A binder at this site has to satisfy two kinds of chemistry at once. One part is a strand and its flanking loops, where backbone hydrogen-bonding groups lie among nonpolar side chains and a glutamate. The other is a helical surface that mixes aromatic and aliphatic residues with acidic ones. The target is a DUF4160 domain-containing protein from Bacteroidales, and the binder is a nanobody. All structures and binding effects here are computed, and none has been measured.

Target sequence: MPTIFEIFGLRFFFYSDEHRPIHVHVVKGDDDAKIQIEDEVKLVYNHGLKAKDLKRALELAGMYKEDIINVWNEYH

Starting nanobody: QVQLQESGGGLVQAGGSLRLSCAASGGSFILAVMGWFRQAPGKEREFVAASNGIDGSTYYADSVRGRFTISRDNAKNTVYLEMNSLKPEDTAVYYCAATRNADGGVDRPEKYEFWGQGTQVTVSS

Predicted complex (target, then binder):
């Protein structure tokens, strides 16, 4: 499963067998979140990311939405 | 795989200018940091400049600050190094480097996952 990019200790990636709607996984240490990005950027779940990190993850997913979608289309 | 291709090197007289380009192709990920290193014969590869495309930050080695400018075109996955007021000590092979990881120090070669083959810059007196 390819890492898309990493910043602020947040690693954005896909699982290789994932399906629509388009979404990205974010991990920091033992904590993770899933963010849907297809129609709108929205949190699917958060397993332990702190509020500051979650806010950053949602902002970054929004900023790079189109780039993340392009990566998704190459892998799925 | 990501491939990095440098261009724009050459021979220039001291005080002159050159613009290097590095285009990234292949791969299905975001190159968060792109930058430049250089290596003169008999010396270790040294940091020149880097651009963090996620937050827009730029970084320069002290030896080139004020003379070199790094810029980036994310739409073309291309990074540029505009080199002005060139000196003979700037003579080196210049390498483009890139990584998906924007965290940590940008001046360490081991941070970078992808490397170009290098372009020669020679500055004559």
């Amino acid at each position: 499963m390819p890492t898309i990019f990493e910043i602020f200790g947040l690693r954005f990636f896909f699982y290789s067998d994932e399906h629509r709607p388009i979404h990205v996984h974010v991990v920091k240490g033992d904590d993770d979140a899933k963010i849907q990005i297809e129609d709108e950027v929205k949190l699917v779940y958060n397993h332990g990311l702190k509020a500051k990190d979650l806010k950053r993850a949602l902002e970054l997913a929004g900023m790079y939405k189109e780039d993340i979608i392009n990566v998704w289309n190459e892998y799925h | 795989q990501v491939q990095l291709q440098e261009s724009g090197g050459g021979l220039v007289q001291a005080g002159g200018s050159l613009r290097l380009s590095c285009a990234a192709s292949g791969g299905s990920f975001i190159l968060a940091v792109m930058g430049w290193f250089r290596q003169a014969p008999g010396k270790e590869r040294e940091f020149v400049a880097a651009s963090n495309g996620i937050d827009g930050s730029t970084y320069y080695a002290d030896s080139v600050r004020g003379r070199f400018t790094i810029s980036r075109d994310n739409a073309k996955n291309t990074v540029y190094l505009e080199m002005n007021s060139l000196k003979p000590e700037d003579t080196a092979v210049y390498y483009c480097a890139a990584t998906r990881n924007a965290d940590g120090g940008v001046d360490r070669p081991e941070k970078y996952e992808f490397w170009g083959q290098g372009t020669q810059v020679t500055v004559s007196s």

Numbering runs sequentially along each chain, with no antibody scheme. At the start, the binder's CDR3 follows the target from T3 to G9, CDR2 meets target F5, I7 and Y64, and CDR1 reaches from target I4 and F5 to D67 and E74. This design is the first reference, meaning the best so far, on which each round builds and against which it is judged.

In round 1, the D103E variant probably binds the target worse. Binder D103, in CDR3, rests against target I7 and F8 and hydrogen-bonds to the backbone of F8 and G9, despite the like charge of target E6 nearby. The variant cannot be placed reliably. Glutamate keeps the charge but adds a methylene, so the loop may need aspartate's shorter reach. D103 stays.

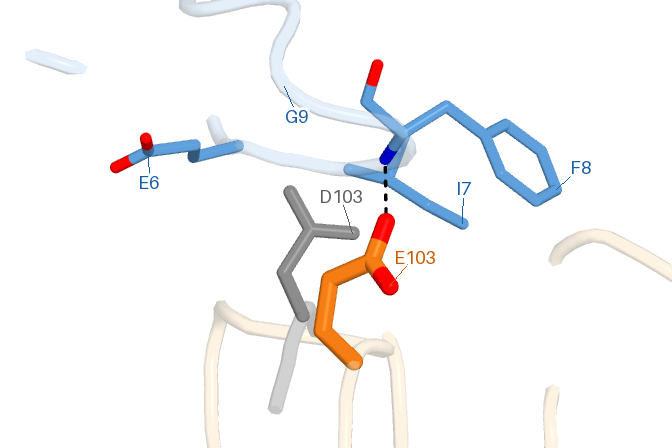
D103E beside target E6, I7, F8 and G9, with the old side chain gray, the new one orange and target residues blue. Here and below, any dashes link polar atoms that lie close in one sampled model; the description keeps to bonds found in a majority of the models.

In round 2, binding after S28A and I54T is predicted to be weaker. In CDR1, S28 hydrogen-bonds to target E74, while I54 in CDR2 lies against target F5, I7 and Y64. Alanine removes the hydroxyl and threonine puts a smaller, polar group on a hydrophobic patch. Either could be responsible, and no dependable complex emerges to separate them. Neither is kept.

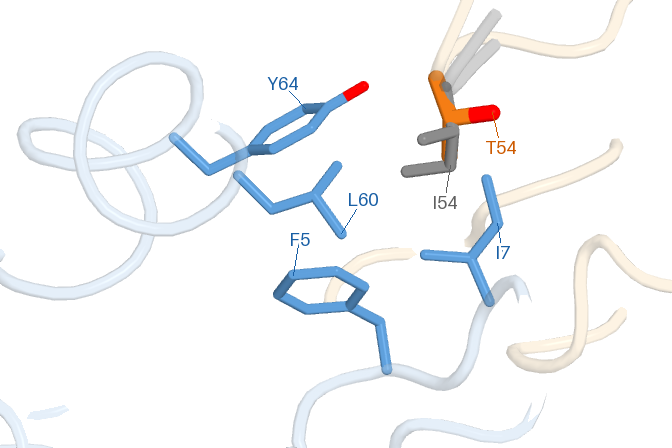
I54T with target F5, I7, L60 and Y64.

For round 3, our model suggests that R100W with A102L has little effect on recognition of the target. Both CDR3 positions keep their backbone hydrogen bonds to target E6. W100 still touches target T3 but loses arginine's hydrogen bond to its backbone. L102 adds contact with target F5, while binder I54 loses target I7 and its bond to Y64, and binder D103 loses contact with F8's side of the loop apart from the backbone bonds. Gains and losses may cancel, and the reference stands.

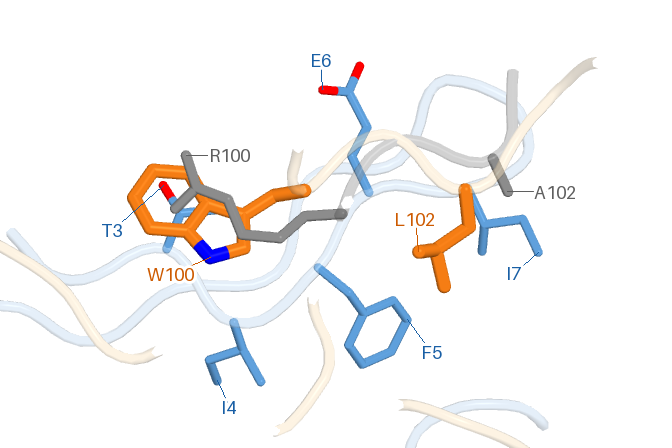
R100W and A102L along target T3 to I7.

In round 4, N101R presumably makes the binder inferior to the reference. Binder N101 sits against target E6, so an arginine might seem a natural salt-bridge partner. Yet the variant has no trustworthy binding geometry. Perhaps the long side chain fits poorly between the backbone-paired positions on either side. N101 is retained.

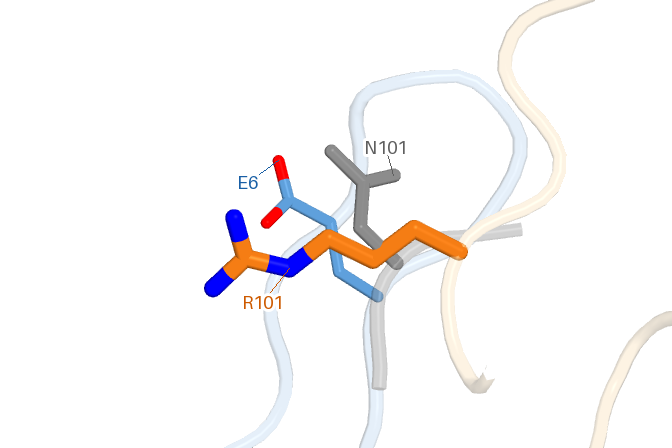
N101R next to target E6.

Swap in L31F and N52S for round 5, and the nanobody ends up a stronger binder in the prediction. L31 in CDR1 has no consistent contact, whereas F31 nestles among target I4, F5, Y64, D67, I68 and V71. Its ring appears to fill a largely hydrophobic pocket between strand and helix. In CDR2, N52 only grazes target I7, and S52 makes no lasting contact. The contacts point to F31, although the pair is tested together. Both enter the reference.

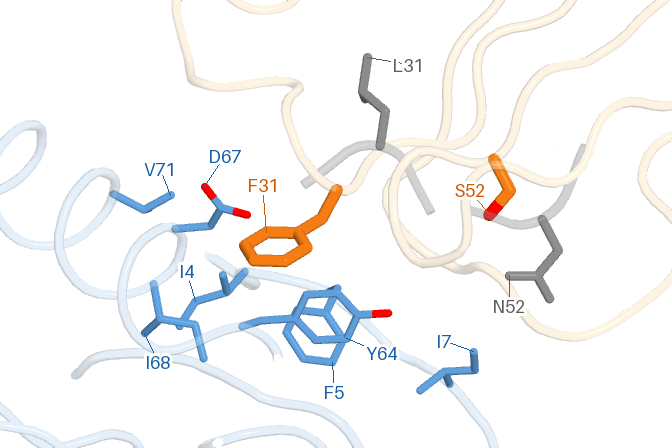
L31F and N52S with target I4, F5, I7, Y64, D67, I68 and V71.

Should round 6's R100K and D103R be adopted, the target is expected to be held far more weakly. No credible complex is found. Lysine preserves the charge at 100, next to target T3, whereas arginine at 103 reverses the charge and greatly lengthens the side chain that bonds to the target's F8–G9 backbone. Together with round 1, this casts suspicion on losing D103, without clearing K100. Both are dropped.

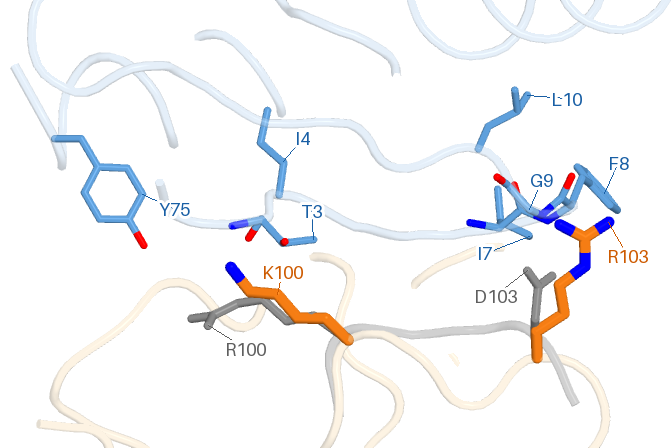
D103R and R100K laid onto the earlier design's pose, near target T3, I4, I7, F8, G9, L10 and Y75.

The round 7 variant, with I54M and R100L, probably binds the target better. M54 keeps isoleucine's contacts with target F5, I7 and Y64, and L100 keeps the T3 contact and the backbone pairing with E6. The visible gain is elsewhere: binder S28 now touches target Y75 and forms a backbone hydrogen bond with it. Flexible methionine and uncharged leucine may let the binder settle differently, but neither can be credited alone. Both are carried forward.

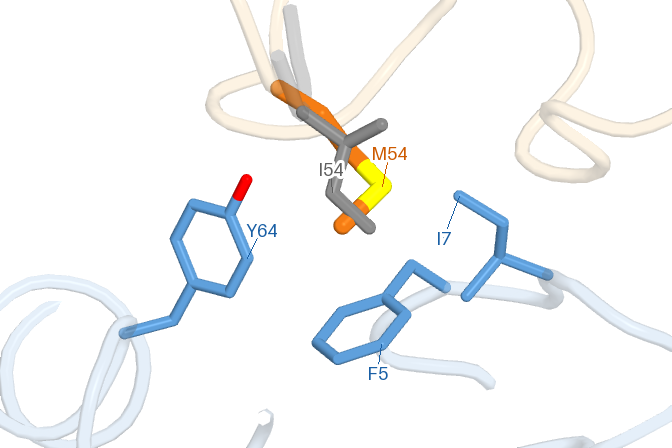
I54M against target F5, I7 and Y64.

In round 8, computed binding after A102K is weaker. K102 keeps alanine's backbone pairing with target E6 and its contact with I7, but gains no salt bridge. Meanwhile, binder M54 loses target I7 and its hydrogen bond to Y64. An unpaired charge beside a nonpolar residue could be costly. The reference is unchanged.

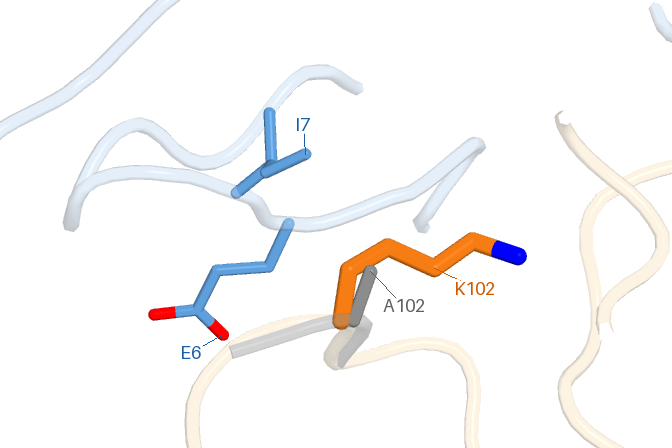
A102K with target E6 and I7.

For round 9, our model suggests that G27F with S28Q hinders recognition of the target. Binder G27 only brushes target E74 and Y75, and F27 finds no stable partner. Q28 keeps contact with target V71 but gives up serine's hydrogen bonds to E74 and Y75, while binder I30 loses V71. The added bulk in CDR1 seems to cost polar contacts without burying anything in return. Both are discarded.

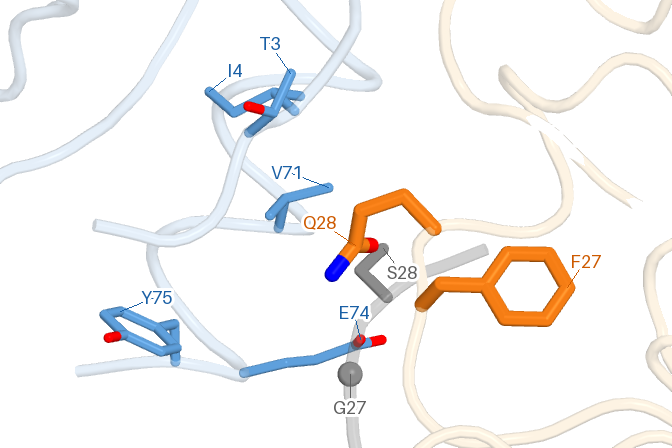
S28Q and G27F with target T3, I4, V71, E74 and Y75.

In round 10, G27K with I30N presumably leaves the binder inferior to the reference. K27 merely skims target Y75 and forms no salt bridge with E74. Binder I30, which by now lies along target D67, N70 and V71, trades that packing for a hydrogen bond from N30 to E74. An exposed hydrogen bond may be poor compensation for covering the helix. Neither is adopted.

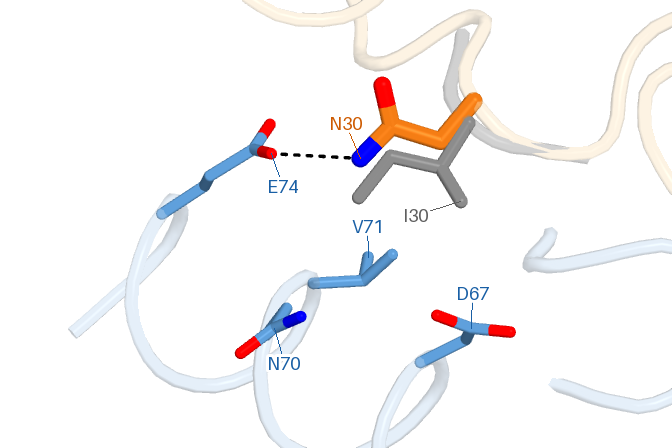
I30N near target D67, N70, V71 and E74.

Swap in F31L and L100R for round 11, and the result is a weaker predicted binder. Both restore starting residues. L31 still reaches target F5, Y64 and D67 but misses I4, I68 and V71, consistent with an underfilled pocket. R100 regains a hydrogen bond to the backbone of target T3, which does not rescue the pair. F31 and L100 stay.

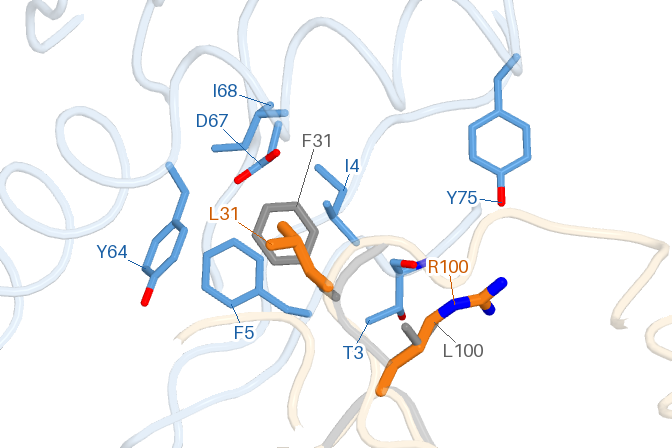
F31L and L100R with target T3, I4, F5, Y64, D67, I68 and Y75.

Should M54G and L100R be adopted in round 12, the modelled hold on the target will be far weaker. The complex can no longer be placed with confidence. Glycine removes the side chain that covers target F5, I7 and Y64, and may loosen CDR2. Since R100 is compatible with a defined complex in earlier designs, M54G is the likelier cause. The reference stands.

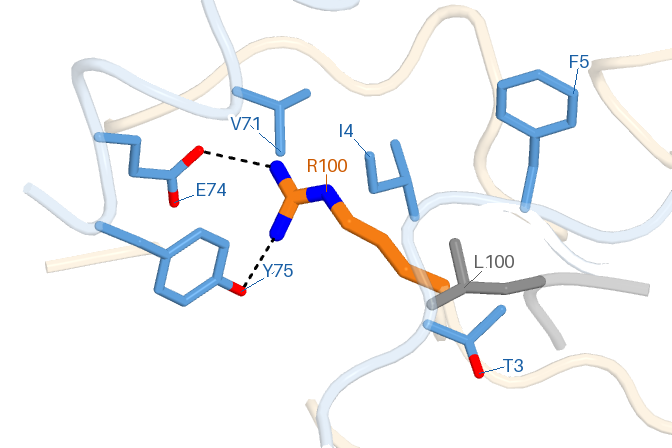
L100R with target T3, I4, F5, V71, E74 and Y75.

In round 13, the A102Q variant probably binds the target better. Q102 preserves the backbone pairing with target E6 and the I7 contact, and also leans against E6. Binder M54 loses target I7 and its bond to Y64, just as with lysine, so those losses alone cannot explain round 8. Binder D103 also packs less against target F8. A neutral amide may suit this partly polar spot, though the contacts explain the gain only in part. Q102 joins the reference.

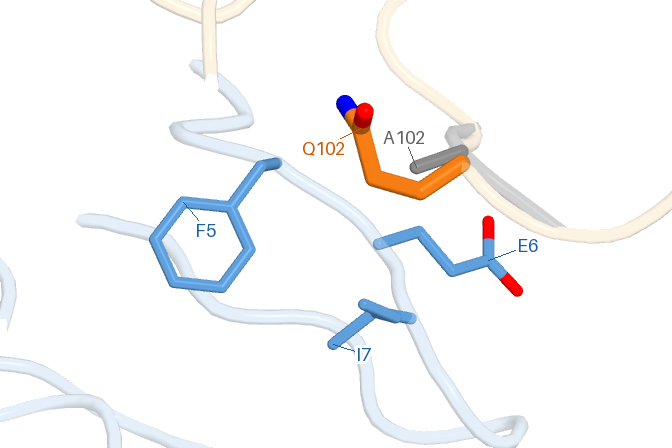
A102Q with target F5, E6 and I7.

In round 14, binding after F31L and L100P is predicted to be much weaker. L31 again fails to reach target I4, I68 and V71. Binder I30 loses target N70, although M54 recovers its bond to Y64. P100 retains the T3 contact and backbone hydrogen bonding with E6, so no broken pairing is evident. Proline's rigidity may add strain to the cost of the smaller residue at 31. Neither is kept.

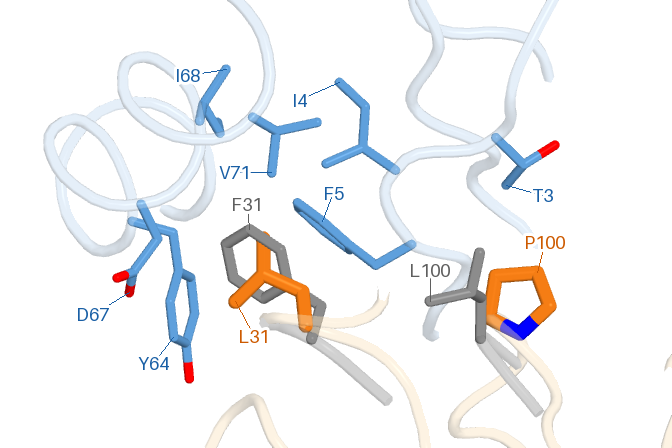
F31L and L100P with target T3, I4, F5, Y64, D67, I68 and V71.

For round 15, our model suggests that F31L with Q102L severely hinders recognition of the target. No reliable arrangement is found. The pair removes the ring from the pocket and the amide from beside target E6. Leucines at both positions are tolerated in round 3, but against an earlier reference, so the drop plausibly reflects giving up later gains. Both are rejected.

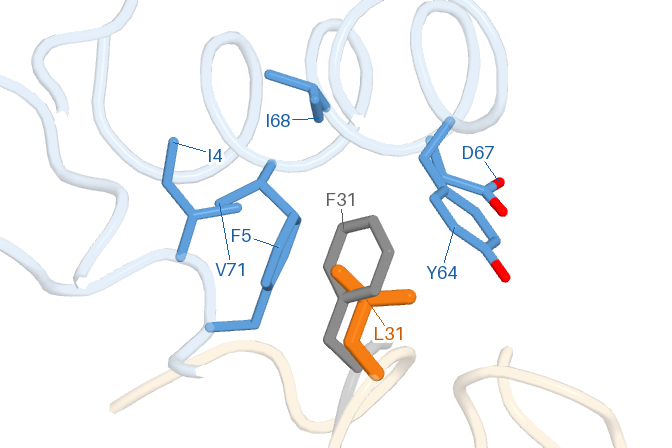
F31L laid onto the earlier design's pose, among target I4, F5, Y64, D67, I68 and V71.

In round 16, G27N with A32L presumably makes the binder superior to the reference. Where glycine hardly engages, N27 lies against target N70, V71 and E74, hydrogen-bonds to the N70 backbone and uses its own backbone to bond with E74. Binder S28 relinquishes its V71 contact and its bonds to E74 and Y75, while M54 regains its bond to target Y64 and D103 its packing with F8. Neither A32 nor L32 touches the target consistently, but an indirect effect on CDR1 remains possible. Both are carried forward.

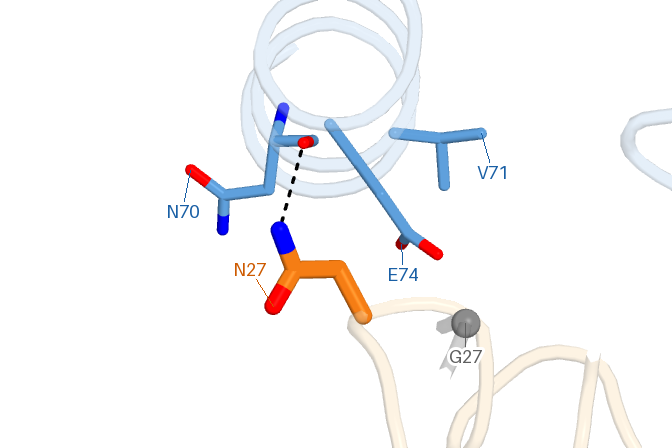
G27N with target N70, V71 and E74, the old binder laid onto the new pose.

This last reference is the best design overall, with a confidently modelled interface and predicted binding far better than the start. It carries G27N, L31F, A32L, N52S, I54M, R100L and A102Q.

Final nanobody: QVQLQESGGGLVQAGGSLRLSCAASGNSFIFLVMGWFRQAPGKEREFVAASSGMDGSTYYADSVRGRFTISRDNAKNTVYLEMNSLKPEDTAVYYCAATLNQDGGVDRPEKYEFWGQGTQVTVSS

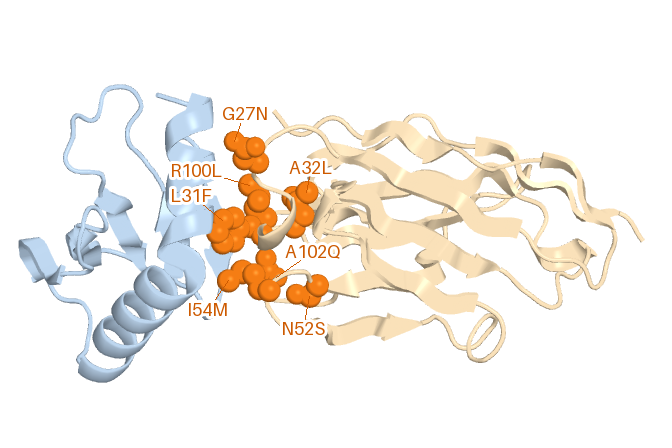
The whole final complex, with the target pale blue, the binder pale orange and side chains that differ from the start as orange spheres.

The predictions favor an aromatic ring at binder position 31, filling the pocket around target I4, F5, Y64, I68 and V71, supported by nonpolar side chains at 30 on the helix and at 54 against F5 and Y64. In CDR3, they favor backbone pairing of positions 100 and 102 with target E6, with leucine at 100, a neutral amide at both 101 and 102, and a short aspartate at 103 for the F8–G9 backbone. Near target N70 and E74, they favor a compact hydrogen-bonding residue such as N27.

They disfavor variants that shrink 31 or 54, make 30 polar, lengthen 103, or put proline at 100 or bulk at 27 and 28, though much of that evidence comes from paired substitutions. Despite the target's acidic residues, no variant that introduces a positive charge is predicted to bind better.